Q: How does a binder cover a surface where greasy side chains lie among charged ones, without burying a charge that has no partner? The target is the 16S rRNA methyltransferase RsmD from Coriobacteriaceae, and the binder is a nanobody.

Target sequence: MRIIGGEWRGRKIEEPRGRDVTRPTTDRVREACASMVLSAFDFDLDEVRVLDAFGGSGALGIEMLSRGARSLTTFEIDRNAARLITKNIESLCRDRARWRVVTGDVLASASRGRVPGGPFDLVLLDPPYAFGAMPVDELLQNLAQQGLLAPGAYALFEHAAADAGAHPAGFVTVREKRYGITSVDLLRWVGDDDGEGDSAGTDADNNDAATFQEDAHE

Starting nanobody: DVQLVESGGGLVQAGGSLRLSCAASGFTYRTLRDYWGRQAPGKGREWVSGITWDGDDTAYASSVKGRFTISRDNAKNTLYLQMNNLKPEDTALYYCARLGTGGYLYELYWGQGTQVTVSS

Folding the sequences together gives this model.
């Protein structure tokens, strides 16, 4: 597959062989994910620390680096897939301080608070559809409980459109978009939000803009 | 055939305790984690607790942390949820779930559920 935008636009990366993928992510869906993320960060990812929790080929995390993300931590439980992700990123990004690949169970690491590269401003969640939303809820709540989410962090969750999305405590849905049988949800962490958003305009801690008037159905 | 069968639900007064069990059988994939989830009337499914296959790591939703304890007995292939200091908002159908893997394939299996009702 090819990187769609940013510094490495058009560069090829390799996918793990022998995967039984019932629903591969399309270029259209990856572009939509990148567009939502860019909009959420006012088109500047320079200070954004990314966790790619379910690495796969690494494509979505690499897309964030290509578009200027500060750093990327990628988890992949399969050793061979993790080596392939490392090879893909090494071929593109010479700045070793900007990325790491961890071979391991991200759920276990998050429950122990041992996820390097945090606190994170963006969490990418593209598990296989049979994974379901319950482990995603666990992951996000563990990251929050362990102090690994930056204030106002976003989570981006790709799931089957027929399934309910993730609804972890302390998150609100900011945006939801459907592409045929795929849905992509953008969630925002508001459990630590004091209501000020990115403005100092009110004296009240309760800023209605910080609760977000997301339109969940496009 | 893969099965998860919950038991131990019932009616209990607020402040009381229940212990749920989930008997697992027929699994051929490697187990990664087991879960308890719940669904209250008119609401979506909610994650309650998770535990690794070896029991080394546990996690809880903030709404139940300190009151509920997940555990497992691998010799009996059984998952448990000890629920203490129950509240009316804990009223729900409780499900166990098992996340397994055969390499790149992940599968989440669900039980049928056991009803827990907490009265004032």
């Amino acid at each position: 597959m090819r990187i769609i935008g940013g510094e490495w636009r058009g560069r090829k990366i390799e996918e793990p062989r022998g995967r039984d993928v019932t629903r591969p992510t399309t270029d259209r869906v990856r572009e939509a994910c990148a567009s939502m993320v860019l909009s959420a960060f006012d088109f500047d990812l320079d200070e954004v620390r990314v966790l790619d929790a379910f690495g796969g080929s690494g494509a979505l995390g690499i897309e964030m680096l290509s578009r200027g993300a500060r750093s990327l931590t990628t988890f992949e439980i399969d050793r061979n897939a993790a080596r392939l992700i490392t090879k893909n990123i090494e071929s593109l990004c010479r700045d070793r301080a900007r990325w790491r690949v961890v071979t391991g169970d991200v759920l276990a690491s998050a429950s122990r608070g041992r996820v390097p590269g945090g606190p994170f401003d963006l969490v990418l969640l593209d598990p296989p559809y049979a994974f379901g939303a319950m482990p995603v809820d666990e992951l996000l709540q563990n990251l929050a409980q362990q102090g690994l989410l930056a204030p106002g962090a976003y989570a981006l969750f790709e799931h089957a459109a027929a399934d309910a999305g993730a609804h972890p405590a302390g998150f609100v849905t900011v945006r939801e978009k459907r592409y045929g049988i795929t849905s992509v949800d953008l969630l925002r962490w508001v459990g630590d939000d004091d209501g000020e958003g990115d403005s100092a305009g009110t004296d009240a801690d309760n800023n209605d803009a910080a609760t977000f008037q997301e339109d969940a159905h496009e | 055939d893969v099965q998860l069968v919950e038991s131990g639900g019932g009616l209990v007064q607020a402040g009381g305790s229940l212990r749920l069990s989930c008997a697992a059988s027929g699994f051929t994939y490697r187990t990664l984690r087991d879960y308890w989830g719940r669904q209250a009337p008119g609401k979506g499914r909610e994650w309650v607790s998770g535990i690794t296959w070896d029991g080394d790591d546990t996690a809880y939703a903030s709404s139940v942390k300190g009151r509920f304890t997940i555990s497992r007995d691998n010799a009996k292939n059984t998952l448990y949820l000890q629920m203490n200091n129950l509240k009316p908002e804990d009223t729900a159908l409780y499900y166990c779930a098992r996340l397994g893997t055969g390499g790149y394939l992940y599968e989440l299996y669900w039980g049928q559920g056991t009803q827990v009702t907490v009265s004032s």

A: The structures and binding outcomes here all come from computation, and none is measured. Numbering runs sequentially along each chain, with no antibody scheme.

At the start, the binder's CDR1 residues Arg33 and Tyr35 meet target Glu138, and Asp57 in CDR2 pairs with target Arg112. CDR3 lies over target Ile77, Pro128 and Phe131, while framework residues cover target Met134. Each trial alters the parent sequence, meaning the best design so far.

Q: What's the binding verdict on Y104S with Y106H?

A: Unfavorable: weaker predicted binding. In CDR3, Tyr104 rests on target Pro16 and Asp78, and Tyr106 on target Ile77, Pro128 and Phe131. Smaller polar replacements may give up that packing, though the variant cannot be placed reliably.

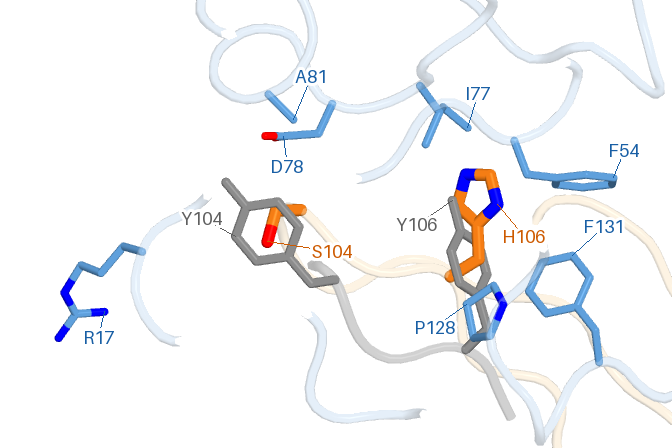
Y106H and Y104S near target Ile77, Asp78 and Phe131, with old side chains gray, new ones orange and target residues blue. The close-ups each come from a single predicted structure, whose polar contacts are dashed; only those that persist from model to model count as bonds in the text.

Q: Are T52S and G100E likely to hurt the interaction?

A: No, they are predicted to help greatly, and both enter the parent sequence. Thr52 in CDR2 only grazes target Ala108, and neither Ser52 nor CDR3 position 100, before or after, holds a lasting contact. Binder Leu32 gains packing on target Asp105, and binder Arg33 on target Glu138. The benefit may be indirect, since contacts at the swapped positions don't explain it.

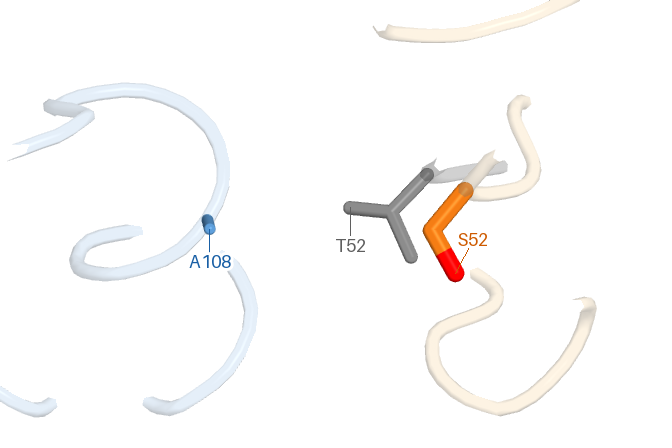
T52S beside target Ala108.

Q: How does R33W with L108I compare with the parent sequence in affinity?

A: It is predicted to fall short. Binder Arg33 lies against target Leu107 and forms a salt bridge with Glu138; neutral Trp33 instead meets target Ile77, Asp105 and Ala108 as the binder shifts. In CDR3, Ile108 still touches target Phe131 but lacks leucine's backbone hydrogen bond to target Ala130. Either lost polar link could matter.

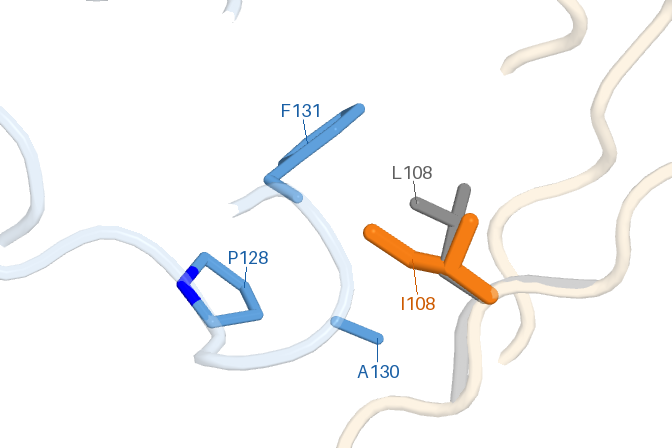
L108I near target Pro128, Ala130 and Phe131, with the old binder laid onto the new pose.

Q: Is binding lower or higher after R33S and Y104R?

A: Neither; it is predicted to be essentially the same, so the parent sequence stays. The salt bridge to target Glu138 and the packing on target Asp78 disappear. Binder Ser33 merely brushes target Ile77 and Asp105, and binder Arg104 skims target Gly18 and Asp20. The nanobody sits differently, and these faint contacts don't explain the tie.

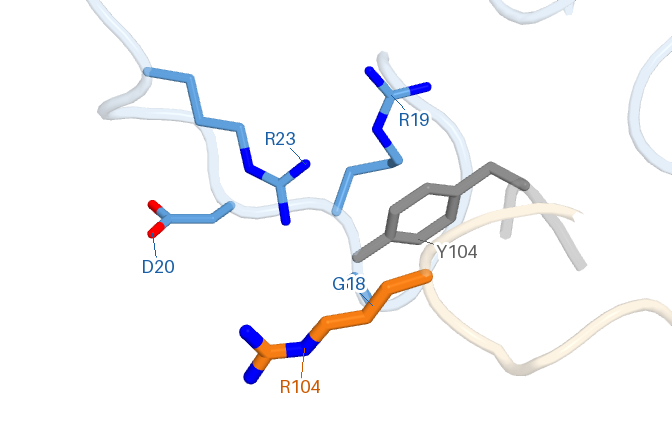
Y104R near target Gly18, Arg19 and Asp20, with the old binder laid onto the new pose.

Q: How do R33K and A59L look for binding?

A: Poor; predicted binding deteriorates sharply, with no dependable placement. Lysine keeps the charge that binder Arg33 offers target Glu138, but has less reach. In CDR2, leucine adds greasy bulk where Ala59 just reaches the polar target residues Glu138 and Asn142. Either swap could be responsible.

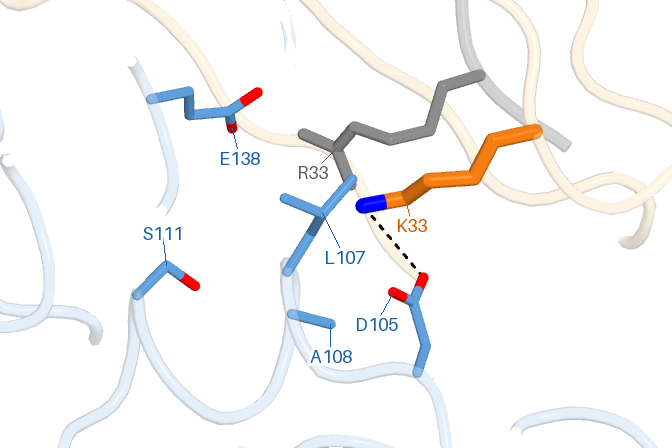
R33K near target Leu107 and Glu138.

Q: What's the verdict on L99I with Y104Q?

A: Unfavorable: binding is modelled as weaker. In CDR3, Leu99 touches target Phe131 and Pro135, whereas Ile99 keeps only Phe131. Binder Gln104 trades packing on target Asp78 for a hydrogen bond to the target's Arg17 backbone. Binder Leu108 also loses its links to target Ala130 and Pro135, so a loosened CDR3 may outweigh gains elsewhere.

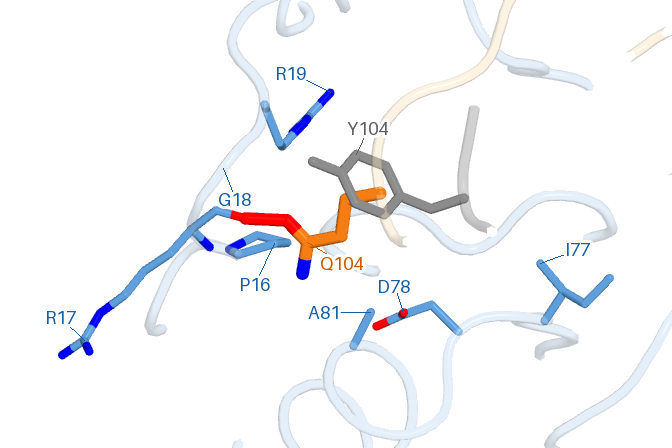
Y104Q near target Arg17 and Asp78.

Q: Is R33M with Y35D likely to hurt?

A: Yes, it is expected to hurt badly, and no clear binding arrangement emerges. Binder Tyr35 lies on target Met134 and Pro135 and hydrogen-bonds to Glu138. Aspartate removes the ring and would put a negative charge near that glutamate, just as methionine removes its positive partner. Repulsion is a plausible contributor.

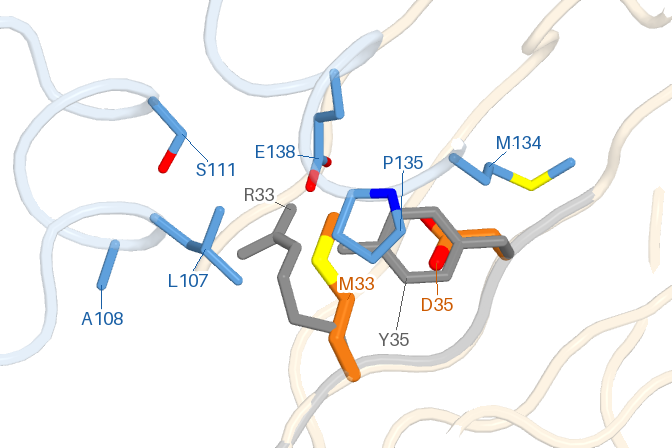
Y35D and R33M near target Met134, Pro135 and Glu138, with the variant laid onto the earlier pose.

Q: How does the combination of R33L, D57E, Y104D and L108F compare with the parent sequence?

A: It falls far short in predicted affinity. Leucine cannot replace the salt bridge to target Glu138, and binder Asp104 would face the like-charged target Asp78. Glu57 lengthens a binder side chain that hydrogen-bonds to target Ser111, while Phe108 adds bulk beside target Phe131. With no reliable structure, these remain possible causes.

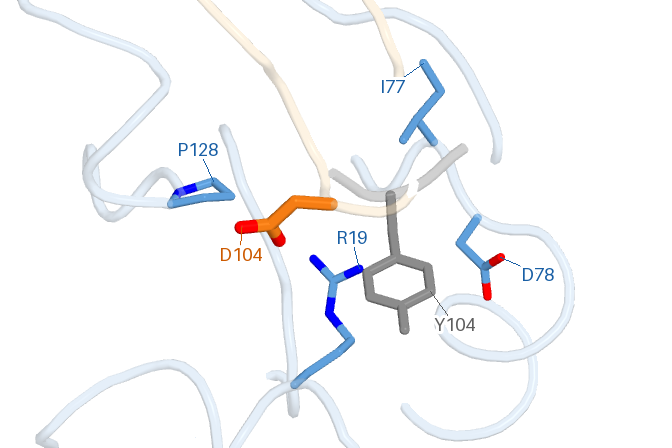
Y104D near target Arg19 and Asp78, with the variant laid onto the earlier pose.

Q: Is binding lower or higher after R33K, D57E, A59N and Y106W?

A: Much lower, by prediction. Yet binder Lys33 keeps the salt bridge to target Glu138, Glu57 forms one with target Arg112, and Asn59 meets target Asn142. Binder Trp106 exchanges target Pro128 for Leu107, which position 33 no longer touches, and binder Leu32 leaves target Asp105. These changes don't readily explain so large a drop.

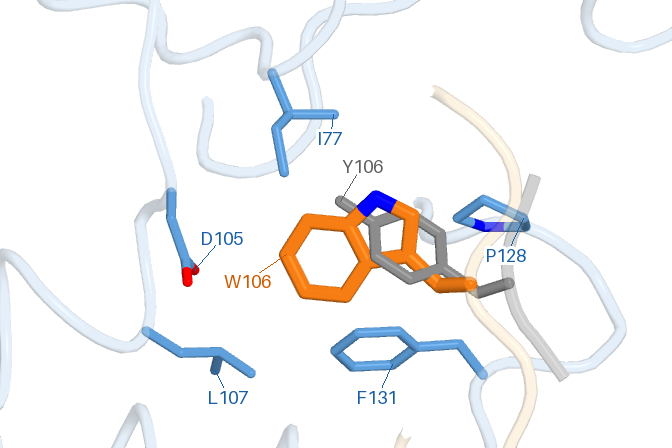
Y106W among target Ile77, Leu107, Pro128 and Phe131.

Q: How do G102R and Y106Q look for binding?

A: Promising: predicted binding improves, and both CDR3 swaps join the parent sequence. Binder position 102 has no persistent contact as glycine or arginine. Gln106 keeps target Phe131 but gives up Ile77 and Pro128, so the contacts leave the gain unexplained.

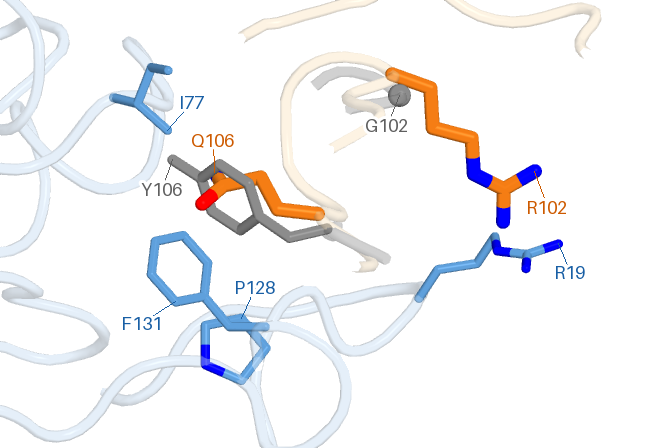
Y106Q and G102R with target Arg19, Ile77, Pro128 and Phe131.

Q: What's the verdict on Y35W, L99W, Y104D and Q106I together?

A: Unfavorable: far weaker predicted binding, without a trustworthy pose. Binder Tyr35 and Leu99 both rest on target Pro135, so tryptophans may crowd that area, and the tyrosine hydroxyl facing target Glu138 is gone. The other swaps alter binder Tyr104, now on target Val21, and Gln106, on target Phe131.

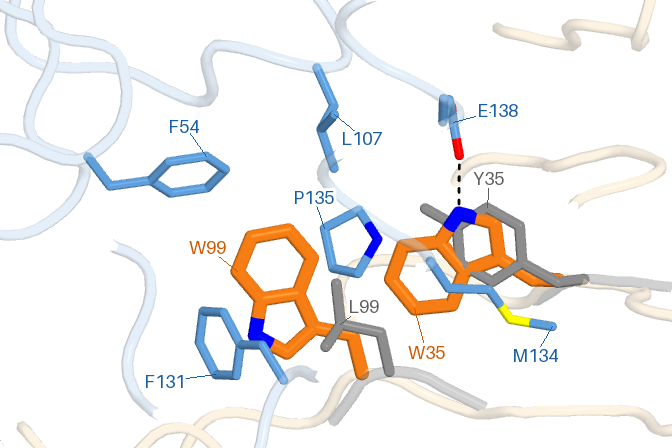
Y35W and L99W near target Phe131, Pro135 and Glu138.

Q: Are G50T and L108Q likely to hurt?

A: Yes, severely, according to the prediction, which finds no settled fit. Gly50 in CDR2 sits at the edge of target Glu138 and may leave little room for threonine. Binder Leu108 bonds to target Ala130 through its backbone, which glutamine could also do, but a polar side chain may suit target Pro135 less well.

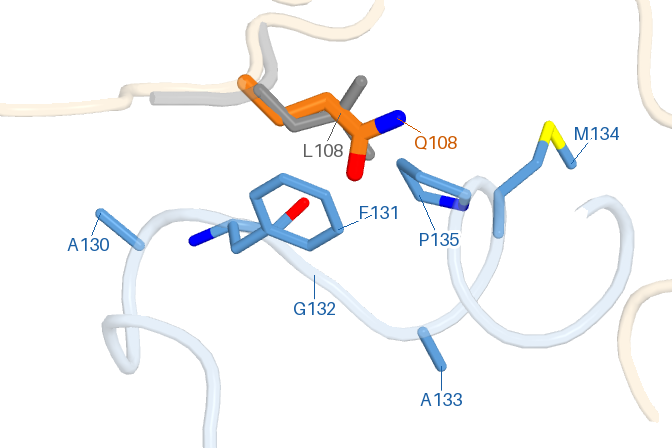
L108Q near target Ala130 and Pro135, with the variant laid onto the earlier pose.

Q: How does Y35R with D57S compare with the parent sequence?

A: Its modelled affinity falls far short, and its placement is uncertain. Arginine might pair with target Glu138, but lacks the ring that binder Tyr35 lays over target Met134 and Pro135. Serine may also be too short to keep binder Asp57's hydrogen bond to target Ser111.

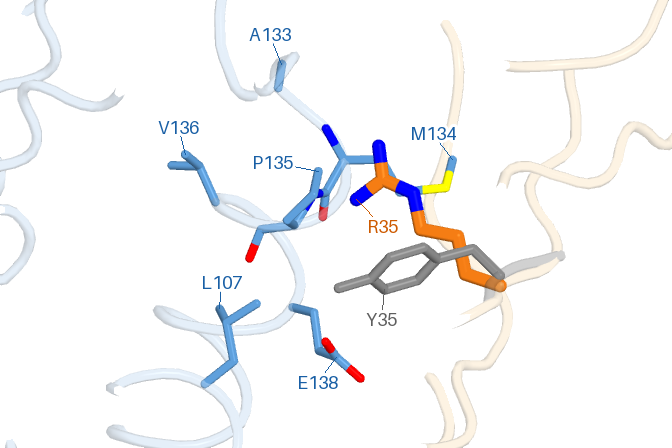
Y35R near target Met134, Pro135 and Glu138, with the variant laid onto the earlier pose.

Q: Is binding lower or higher after G103F and Q106L?

A: Lower, as computed. In CDR3, Gly103 lightly touches target Ile77 and Asp78, while Phe103 finds no stable partner. Binder Leu106 meets target Phe131 just as glutamine does. The extra hydrophobic surface gains no contact, and losing glycine may restrict the loop.

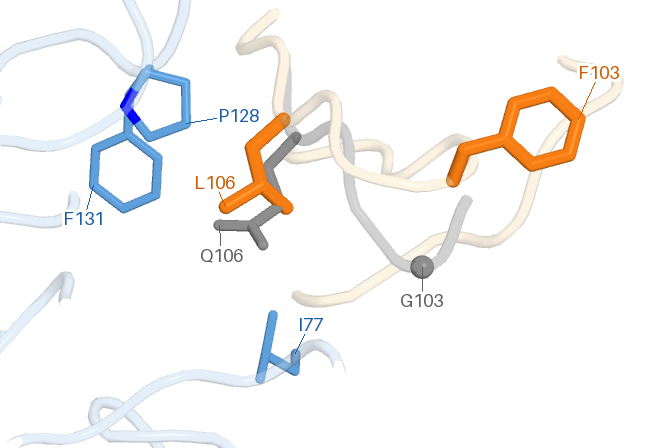
Q106L and G103F with target Ile77, Pro128 and Phe131.

Q: How do D57L, A59N, R102F and Q106Y look?

A: Promising: predicted binding improves, and this becomes the parent sequence. Binder Leu57 trades a hydrogen bond to target Ser111 for packing across Ala108, Ser111 and Arg112. Binder Asn59 hydrogen-bonds to target Ser111 and Asn142, where alanine hardly reaches the surface. The restored Tyr106 regains target Ile77 and Pro128, while binder Phe102, like arginine, holds no contact. A closer CDR2 fit plausibly helps, but no swap is isolated.

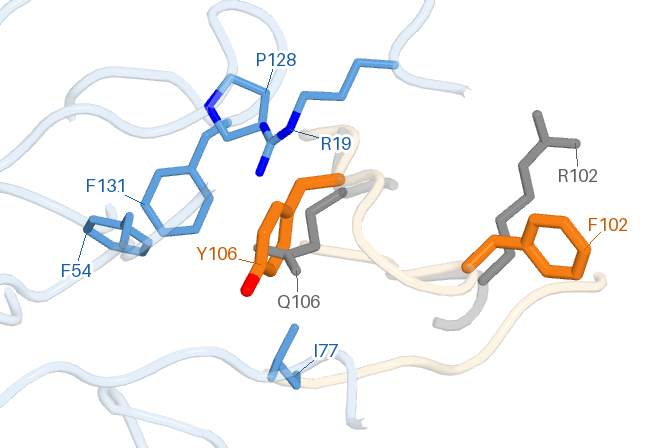
Q106Y and R102F with target Ile77, Pro128 and Phe131.

Q: What's the verdict on R33S with L57N?

A: Unfavorable: much weaker predicted binding, with no convincing pose. Serine cannot supply binder Arg33's salt bridge to target Glu138, and asparagine may cover target Ala108 and Arg112 less well than leucine. The earlier tie involving R33S comes with another partner swap and a different pose, so it doesn't single out L57N.

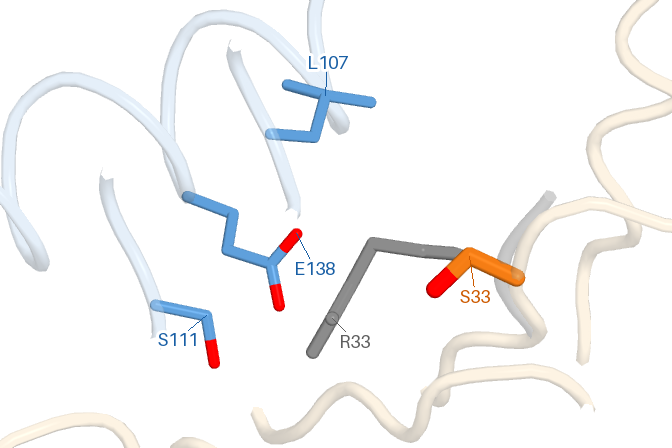
R33S near target Leu107, Ser111 and Glu138, with the variant laid onto the earlier pose.

Q: Which design comes out best overall?

A: The one carrying T52S, D57L, A59N, G100E and G102F, which is predicted to bind far better than the start and has a confidently modelled interface.

Final sequence: DVQLVESGGGLVQAGGSLRLSCAASGFTYRTLRDYWGRQAPGKGREWVSGISWDGDLTNYASSVKGRFTISRDNAKNTLYLQMNNLKPEDTALYYCARLETFGYLYELYWGQGTQVTVSS

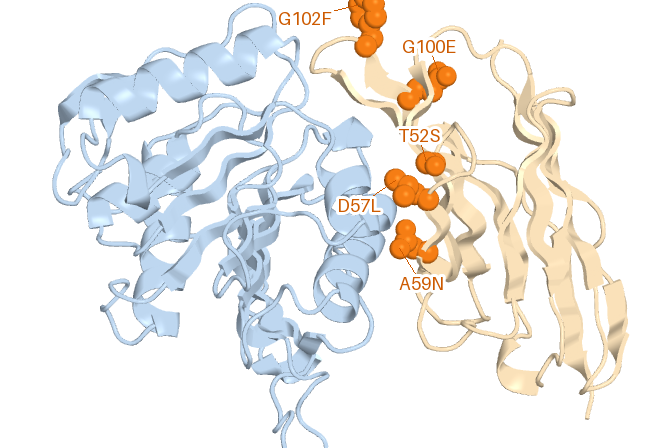
The whole final complex, with the target pale blue, the binder pale orange and side chains that differ from the start as orange spheres.

Q: So what does this target want from a binder?

A: The predictions favor pairing target Glu138 while covering its hydrophobic neighbors. Binder Arg33 supplies a long, positive side chain, and Tyr35 a hydroxyl plus a ring over target Met134 and Pro135. Framework Trp47, Tyr95 and Trp110 also cover that methionine.

Around target Phe131, they favor leucines at binder positions 99 and 108, with the backbone bond to target Ala130 intact. Tyrosine fits binder position 106, although glutamine also appears in an improved design. Binder Tyr104 stays by target Arg19 and Asp78. In CDR2, the best design combines nonpolar Leu57 with hydrogen-bonding Asn59 near target Ser111. Binder Ser52, Glu100 and Phe102 have no evident contact role.

The predictions generally disfavor replacing binder Arg33 or Tyr35, reshaping those CDR3 leucines, putting an acid at position 104, or adding bulk at Gly50 or Gly103. Because every trial combines swaps, each preference for a single position remains an inference.